Engineer: The target is the DNA polymerase sliding clamp from Candidatus Altarchaeales, possibly one domain of it: MFKMFNAKASKVKDLKRAIESISVLVDEGTLNISSNGIDVKVIDPSQIAMGILNIPKSMFEEYTVEGEKDLVAGMNFLELSKLMKRARSDDTIELKIDNKIWIKFKGKTTRTYELGILETSTPSREPKIETVDEIKIAGNLFTDHVKDIEMVSSKIAIEINDKGVLLSGEGDVSDVKIEISDENLIEKNIKEDAKATFSIEYLKNLITAADADTIISLKLKTNSPMVIEYSIGTGGIKYYLAPRIEGV

The starting nanobody, numbered sequentially like the target, is: EVQLVESGGGLVKPGGSLRLSCAASGFTFSNYNMAWFRQAPGKEREFVSAILTNGITHYARSVKGRFTISRDNAKNSLYLQMNSLRAEDTAVYYCAATDGSGLATLANQIDYWGQGTLVTVSS

Predicted complex (target, then binder):
């Protein structure tokens, strides 16, 4: 007998954000579906970034997992992300998993899609990361400044200190520095100064699912992975982003 | 027992070349990401290069274009071709392995280390 999962949601935007938060990293991944919600852990093919997504059952109006044990299903996130772009804000989204994955959008019309269940790897172990600093910043503010750096450089240096946050990029023609004082941070907790440099392409992808109401948490230690975390509805996404290692 | 044994280190003049090798045993080599790290006296161990199980390579900025990482899964061997060597490349070079569940460019994500081989770049 196949285990069955059924869920129904009307909060289309949050589900789009959740799926997008993973699809920026991988084409395929494993859903772990429990009585409490859906969990996804992925690492990108280059192993520069890891994403850990939680979609609690509270994001669904109906949520049913058959049996006493978790359901594990391989998902084509690339295709799921494409399908989710077809969902309208006034649709109801139904997700069913039996021997296949069924996605239904119910609004003015009813559209039903079928995906195969993939054979996928078990989730990666989580990195052993110590961080010393945390800041919280409005998502629109951080996203705008990532775009400012992108105009100049493929890399972003992030420094957290007692004055605030310094974002910088060095390009062939010009350099940019952006100083964000404590008054423009929602929160700052600092044990020591920290600085690391990251790929802007990766960072931009990791904040894609953040919207205007999103508060982004950044945790940092010098030349160590950055921990990026923000809410998606009642759930959330956590990323580990490896720094670009500067030369000798 | 897992073993990583480096060889090929030595003394070389600036602008010269060396080829490092790492012989691996005690694990399924093709399932592991492989990397080189180095440690100069008085400094922390730093990432040099990695080659993932899927063939993707990473290089530290200071060595990109001069160093080439490669692996031979049939021989359970990892290599580092080091060209245009500079004095700042002087260090003990370590072979490293991780099973691909972590971030391969970070020392604290490495499961196994070799003993190291010394490279000295000096006139």
């Amino acid at each position: 007998m196949f285990k069955m999962f059924n869920a129904k949601a009307s909060k289309v935007k949050d589900l789009k954000r959740a799926i997008e938060s993973i699809s920026v990293l991988v084409d395929e991944g494993t859903l772990n579906i429990s009585s409490n919600g859906i969990d996804v852990k992925v690492i990108d093919p280059s192993q520069i970034a890891m994403g850990i997504l939680n979609i609690p059952k509270s994001m669904f109006e109906e949520y049913t997992v058959e049996g006493e044990k978790d359901l594990v299903a391989g998902m084509n996130f690339l295709e799921l992300s494409k399908l989710m772009k077809r969902a309208r804000s006034d649709d109801t989204i139904e997700l069913k998993i039996d021997n296949k994955i069924w996605i239904k959008f119910k609004g003015k019309t009813t559209r039903t899609y079928e995906l195969g269940i993939l054979e996928t790897s078990t989730p990666s172990r989580e990195p052993k990361i110590e961080t010393v600093d945390e800041i919280k910043i409005a998502g629109n503010l951080f996203t705008d400044h990532v775009k400012d750096i992108e105009m100049v450089s493929s890399k972003i240096a992030i420094e957290i200190n007692d004055k605030g946050v310094l974002l910088s990029g060095e390009g062939d023609v010009s350099d940019v520095k952006i100083e964000i004082s404590d008054e423009n941070l929602i929160e700052k907790n600092i044990k020591e100064d920290a600085k690391a440099t990251f790929s802007i392409e990766y960072l931009k992808n990791l904040i894609t699912a953040a919207d205007a109401d999103t508060i982004i948490s950044l945790k940092l230690k010098t030349n160590s992975p950055m921990v990026i975390e923000y809410s998606i509805g009642t759930g959330g996404i956590k990323y580990y982003l490896a720094p670009r290692i500067e030369g000798v | 027992e897992v073993q990583l044994v480096e060889s090929g280190g030595g003394l070389v003049k600036p602008g010269g070349s060396l080829r490092l090798s790492c012989a691996a045993s005690g694990f399924t080599f093709s399932n592991y990401n492989m990397a080189w790290f180095r440690q100069a006296p008085g400094k922390e161990r730093e990432f040099v290069s990695a080659i993932l199980t899927n063939g993707i390579t990473h290089y530290a900025r200071s060595v990109k274009g001069r160093f080439t990482i490669s692996r031979d899964n049939a021989k359970n061997s990892l290599y580092l071709q080091m060209n245009s060597l500079r004095a700042e490349d002087t260090a003990v070079y370590y072979c490293a392995a991780t099973d691909g569940s972590g971030l391969a460019t970070l020392a604290n994500q490495i499961d196994y280390w070799g003993q190291g081989t010394l490279v000295t770049v000096s006139s």

Analyst: All structures and binding outcomes here are computed, not measured.

Engineer: What does N54M+D99N+L106F, spanning the binder's CDR2 and CDR3, do?

Analyst: It ranks worse than the starting design, which remains the template, our running best. Binder Asn54 originally hydrogen-bonds to the backbone of target Pro45, Asp99 grazes target Arg125, and Leu106 rests against target Pro225. The variant has no reliable pose. Methionine cannot replace that hydrogen bond, though any of the mutations could be responsible.

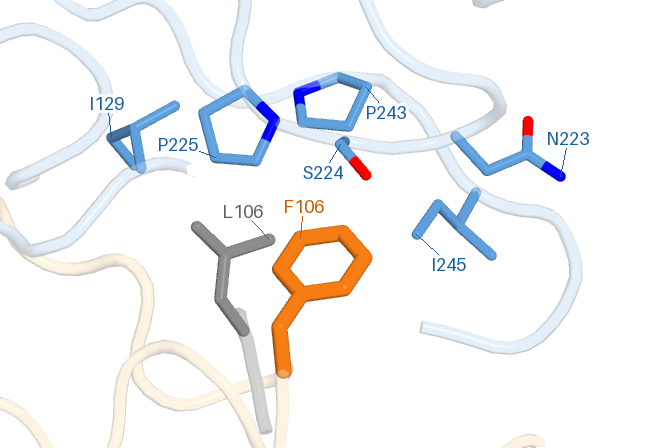
L106F is shown near target Pro225 and Ile245, with the old side chain gray, the new one orange and target residues blue. Each close-up shows one of several predicted models, with close polar atoms joined by dashes; some don't hold up in repeat predictions, and the text doesn't count them.

Engineer: How about T98Y+G102R+L103H in CDR3?

Analyst: Computed binding goes down. Binder Thr98 and Gly102 make only marginal contact in the template, but Leu103 nestles among target Ile48, Pro127, Pro225 and Ala242. Polar histidine may suit that nonpolar patch poorly, although the new contacts are uncertain.

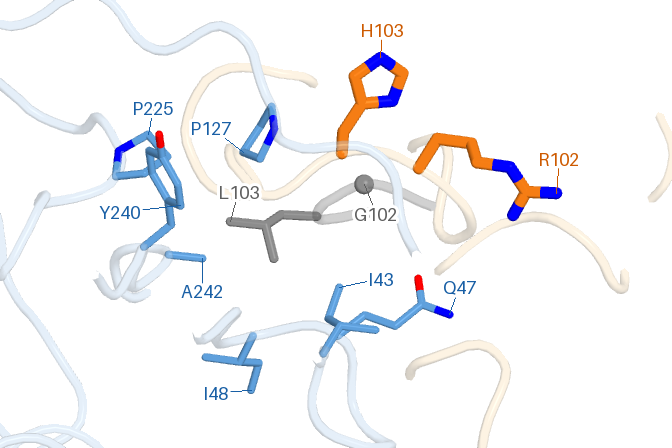
L103H and G102R appear with target Ile48, Pro127, Pro225 and Ala242.

Engineer: And L52I+N54Y+I56M in CDR2?

Analyst: It underperforms in silico. In the template, these binder residues cover the target loop from Pro45 to Gln47, with Leu52 and Ile56 supplying packing and Asn54 its hydrogen bond. Reshaping them together may spoil that fit, but there is no dependable pose to confirm it.

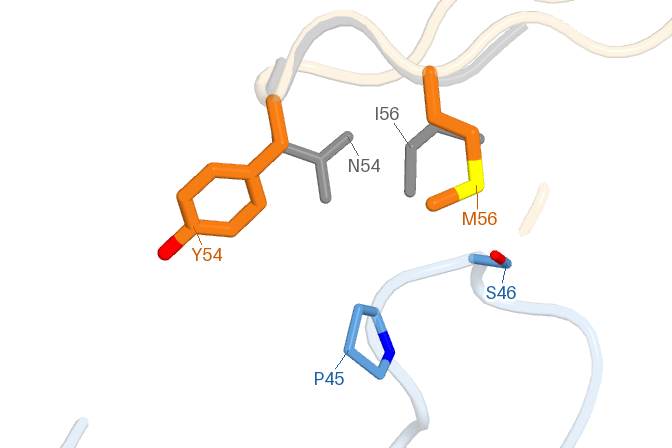
N54Y and I56M are laid onto the template's pose beside target Pro45 and Ser46.

Engineer: What happens with I56M+H58V+D99Y?

Analyst: It ranks lower, so the template stays. Binder His58, in CDR2, hydrogen-bonds to the backbone of target Ser46 and leans on target Ile48. Valine is shorter and its side chain cannot make that bond. That is one possible cause, but the variant cannot be placed with confidence and carries other mutations.

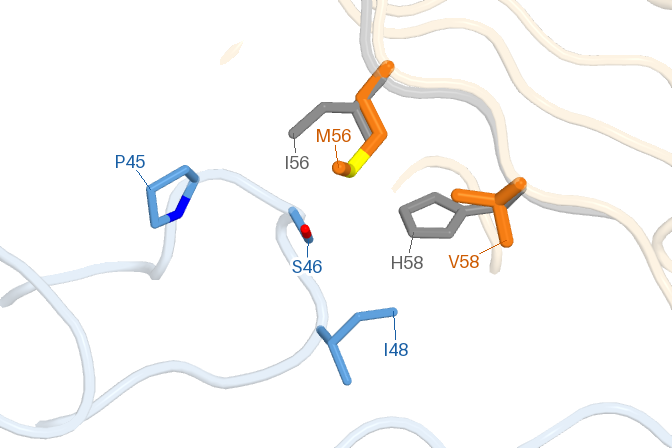
I56M and H58V are overlaid on the template's pose near target Pro45, Ser46 and Ile48.

Engineer: What about G102L alone, in CDR3?

Analyst: Predicted affinity increases, and this becomes the template. The contacts don't explain why. Binder Gly102 brushes target Ile43 and Gln47, while Leu102 only brushes Gln47, and neighbouring Leu103 loses its packing against target Ile48.

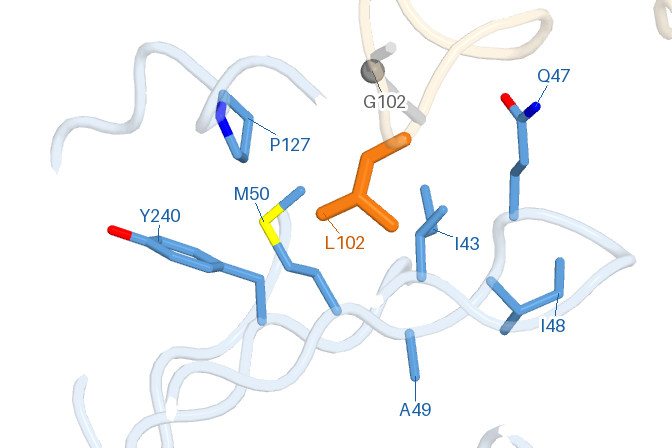
G102L is shown with target Ile43, Gln47 and Ile48.

Engineer: How does N33I+L102N+L103H fare?

Analyst: It ranks far worse and yields no trustworthy pose. Isoleucine cannot keep the hydrogen bond from binder Asn33, in CDR1, to target Gln47. Both CDR3 leucines also turn polar, although they only skim Gln47 in this template. Either kind of loss could matter.

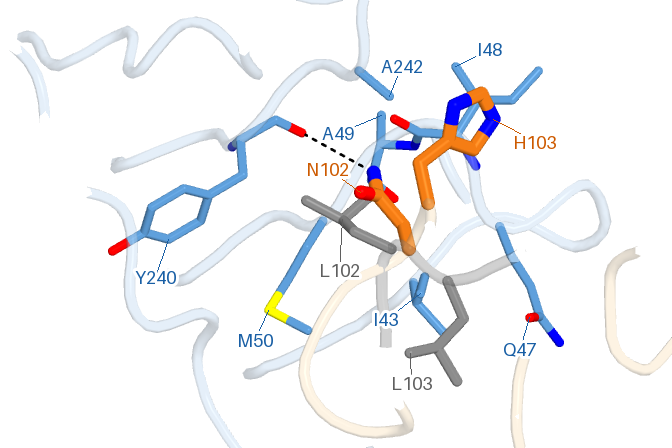
L103H and L102N appear near target Ile43, Gln47, Met50 and Tyr240.

Engineer: And I56N+S101Y+Q109E, across CDR2 and CDR3?

Analyst: This trial ranks lower. Where binder Ser101 makes glancing contacts, Tyr101 lies against target Ile43 and Pro127 and hydrogen-bonds to the backbone from Gln47 to Ala49. Binder Glu109 adds a salt bridge to target Arg125, while Asn56 hardly reaches target Pro45 and Ser46. However, the pose shifts, breaking salt bridges from binder Arg61 and Asp99 to target Glu246 and Arg125, respectively. The local gains may come at the expense of the wider fit.

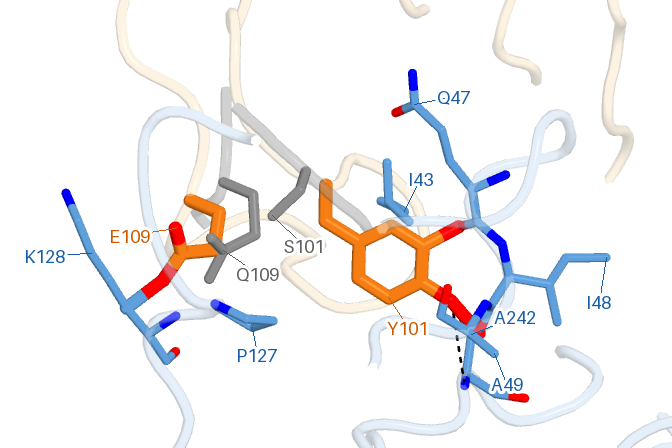
S101Y and Q109E are shown with target Gln47, Ile48, Pro127 and Lys128.

Engineer: What comes of L52D+S101V+L103G?

Analyst: Computed binding goes down sharply, with no credible pose. Binder Leu52 sits against target Ser46 and Gln47 in the template, so aspartate would put a charge at a packing site. Binder Ser101 and Leu103 touch the target only lightly, but a branched valine and a flexible glycine could alter CDR3's shape. These effects cannot be separated.

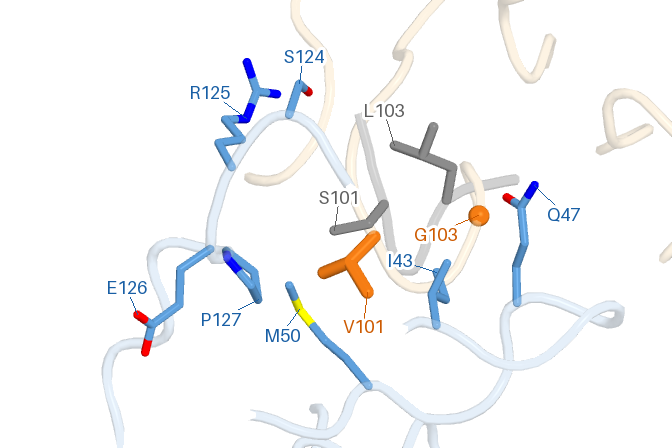
S101V and L103G appear with target Ile43, Gln47 and Arg125.

Engineer: How about H58Y+A104N+Q109E?

Analyst: It ranks far better and becomes the template. Binder Tyr58 keeps histidine's bond to the backbone of target Ser46, and its larger ring meets target Ile48, Ile245 and Gly247. In CDR3, Asn104 reaches target Pro127, where alanine has no steady contact. Binder Glu109 retains the bond to the backbone of target Lys128.

The pose also shifts. Binder Thr57 and Tyr59 form backbone-to-backbone hydrogen bonds with target Val248 and Glu246, and framework Lys64 meets Glu246, while binder Leu52, Asn54 and Ile56 give up contacts at target Pro45 and Ser46. Engaging the target's C-terminal stretch plausibly helps, but no single mutation can take the credit.

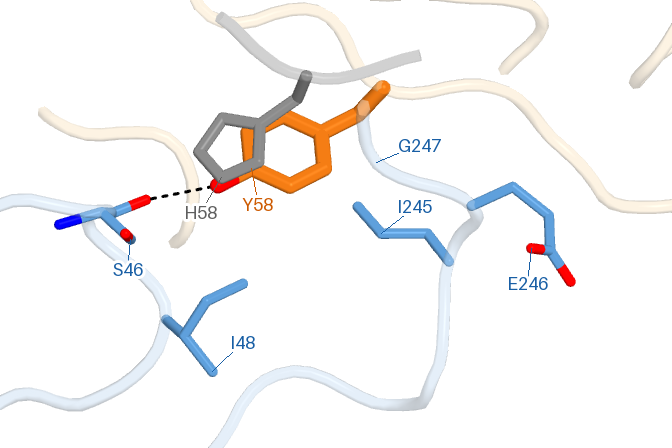
H58Y is shown among target Ser46, Ile48, Ile245 and Gly247.

Engineer: What does G100T do in CDR3?

Analyst: Predicted affinity decreases steeply. Binder Gly100 scarcely contacts target Arg125, and the variant has no reliable placement, so contacts offer little explanation. The loop may need glycine's small size or the backbone angles it allows.

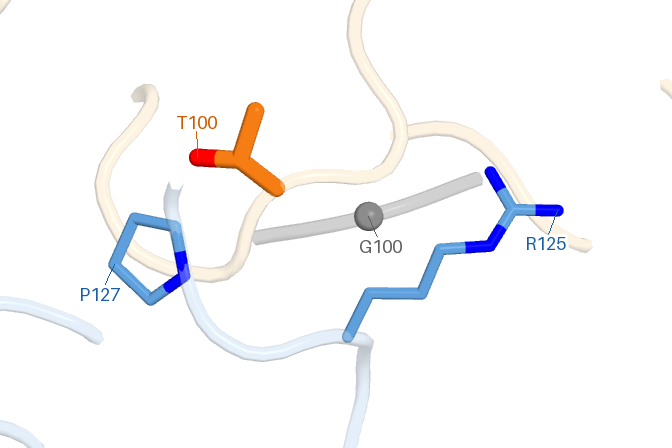
G100T appears beside target Arg125 and Pro127.

Engineer: And N31S+T105I+E109N, in CDR1 and CDR3?

Analyst: It outperforms the template in silico and replaces it. Binder positions 31 and 105 have no steady target contact before or after. Asn109, like glutamate, rests against target Lys128 and bonds to its backbone, so a negative charge seems unnecessary there. The new packing is between binder Ala107 and target Ile129 and Pro225, suggesting an indirect adjustment of CDR3.

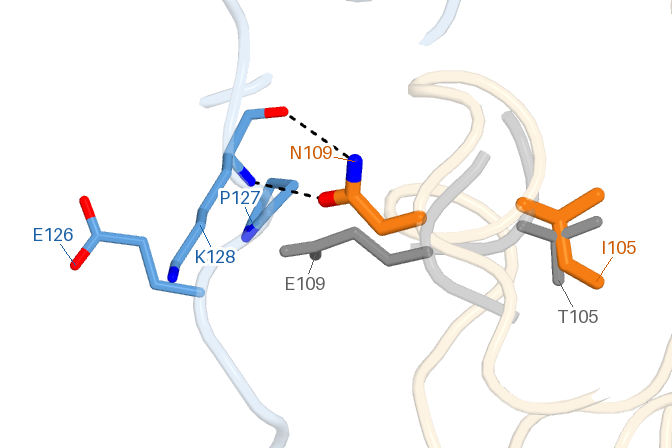
E109N and T105I are shown with target Glu126, Pro127 and Lys128.

Engineer: How does D99S+G100R+N109F compare?

Analyst: It ranks far lower. Binder Ser99 trades a salt bridge with target Arg125 for a hydrogen bond, and Phe109 keeps the packing against target Lys128 but loses the bond to its backbone. Binder Arg100 bonds to the backbone of target Glu126, yet brings positive charge close to Arg125 and Lys128. Repulsion and the loss of glycine may both contribute.

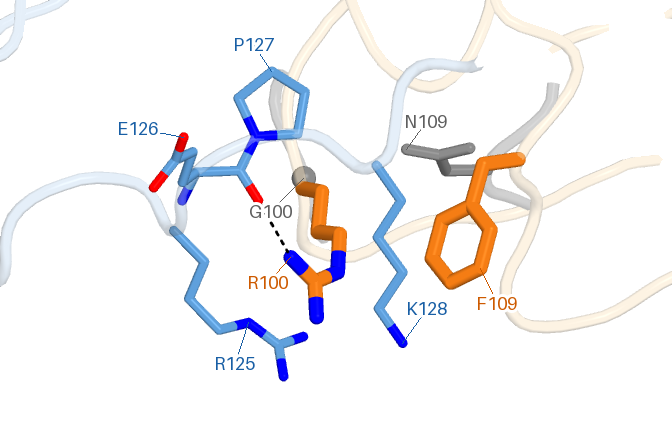
G100R and N109F appear along target Arg125 to Lys128.

Engineer: What about I56L+T57W+D99H?

Analyst: Computed binding is about level, and the template stays. In CDR2, Leu56 gains contact with target Ser46, and Trp57 lies against target Val248 with a backbone-to-backbone bond, where this template's threonine only grazes the target. Binder His99 loses the salt bridge to target Arg125. These changes may cancel, or each may matter little.

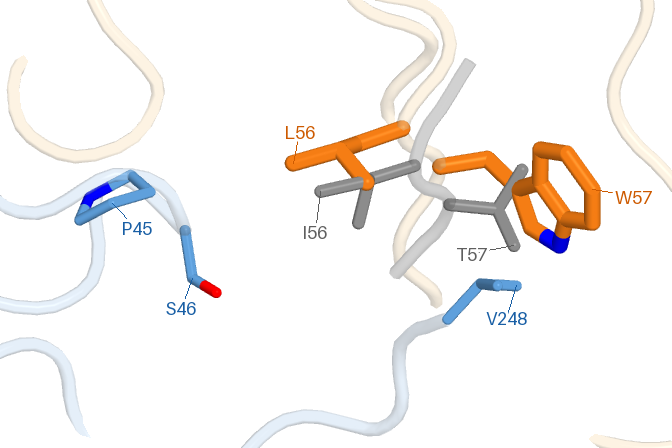
T57W and I56L are shown near target Pro45, Ser46 and Val248.

Engineer: And D99G by itself?

Analyst: The ranking is essentially unchanged, so it is not carried forward. Target Arg125 loses both its salt bridge with binder Asp99 and its hydrogen bond with binder Thr98. Those contacts appear dispensable here, perhaps because water competes well for such polar groups.

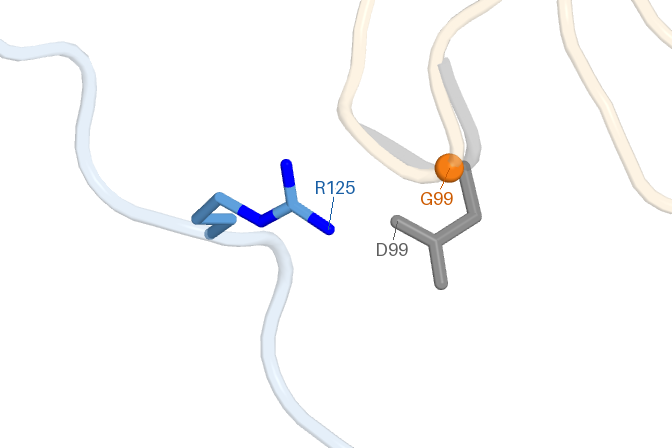
D99G appears beside target Arg125.

Engineer: Which design is best overall?

Analyst: The one carrying N31S+H58Y+G102L+A104N+T105I+Q109N. It ranks far better than the start and has a confident predicted interface: EVQLVESGGGLVKPGGSLRLSCAASGFTFSSYNMAWFRQAPGKEREFVSAILTNGITYYARSVKGRFTISRDNAKNSLYLQMNSLRAEDTAVYYCAATDGSLLNILANNIDYWGQGTLVTVSS

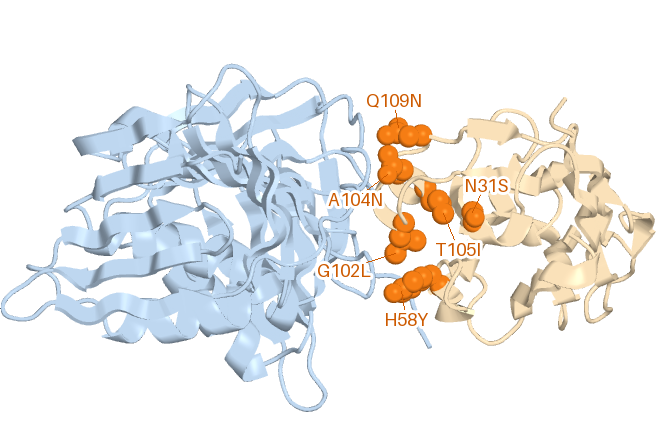
The final complex shows the target in pale blue and the binder in pale orange, with side chains that differ from the start as orange spheres.

Engineer: What does this target want from a binder?

Analyst: The predictions favor a nonpolar CDR3 core. In the final model, binder Leu103 sits in a pocket that includes target Ile43, Ile48, Met50, Pro127, Pro225 and Tyr240, with binder Leu102, Leu106 and Ala107 packing nearby. They also favor an aromatic, hydrogen-bonding residue at binder position 58, spanning target Ser46 and Ile245, alongside backbone pairing between binder Tyr59 and target Glu246.

Polar side chains complete the interface: binder Asn33 bonds to target Gln47, Asn109 to the backbone of target Lys128, and Asp111 pairs with target Arg125. Binder position 99 tolerates losing its charge.

The predictions argue against replacing binder Gly100. Less directly, since the evidence comes from combined mutations, they disfavor histidine or glycine at binder position 103 and positive charge beside target Arg125 and Lys128.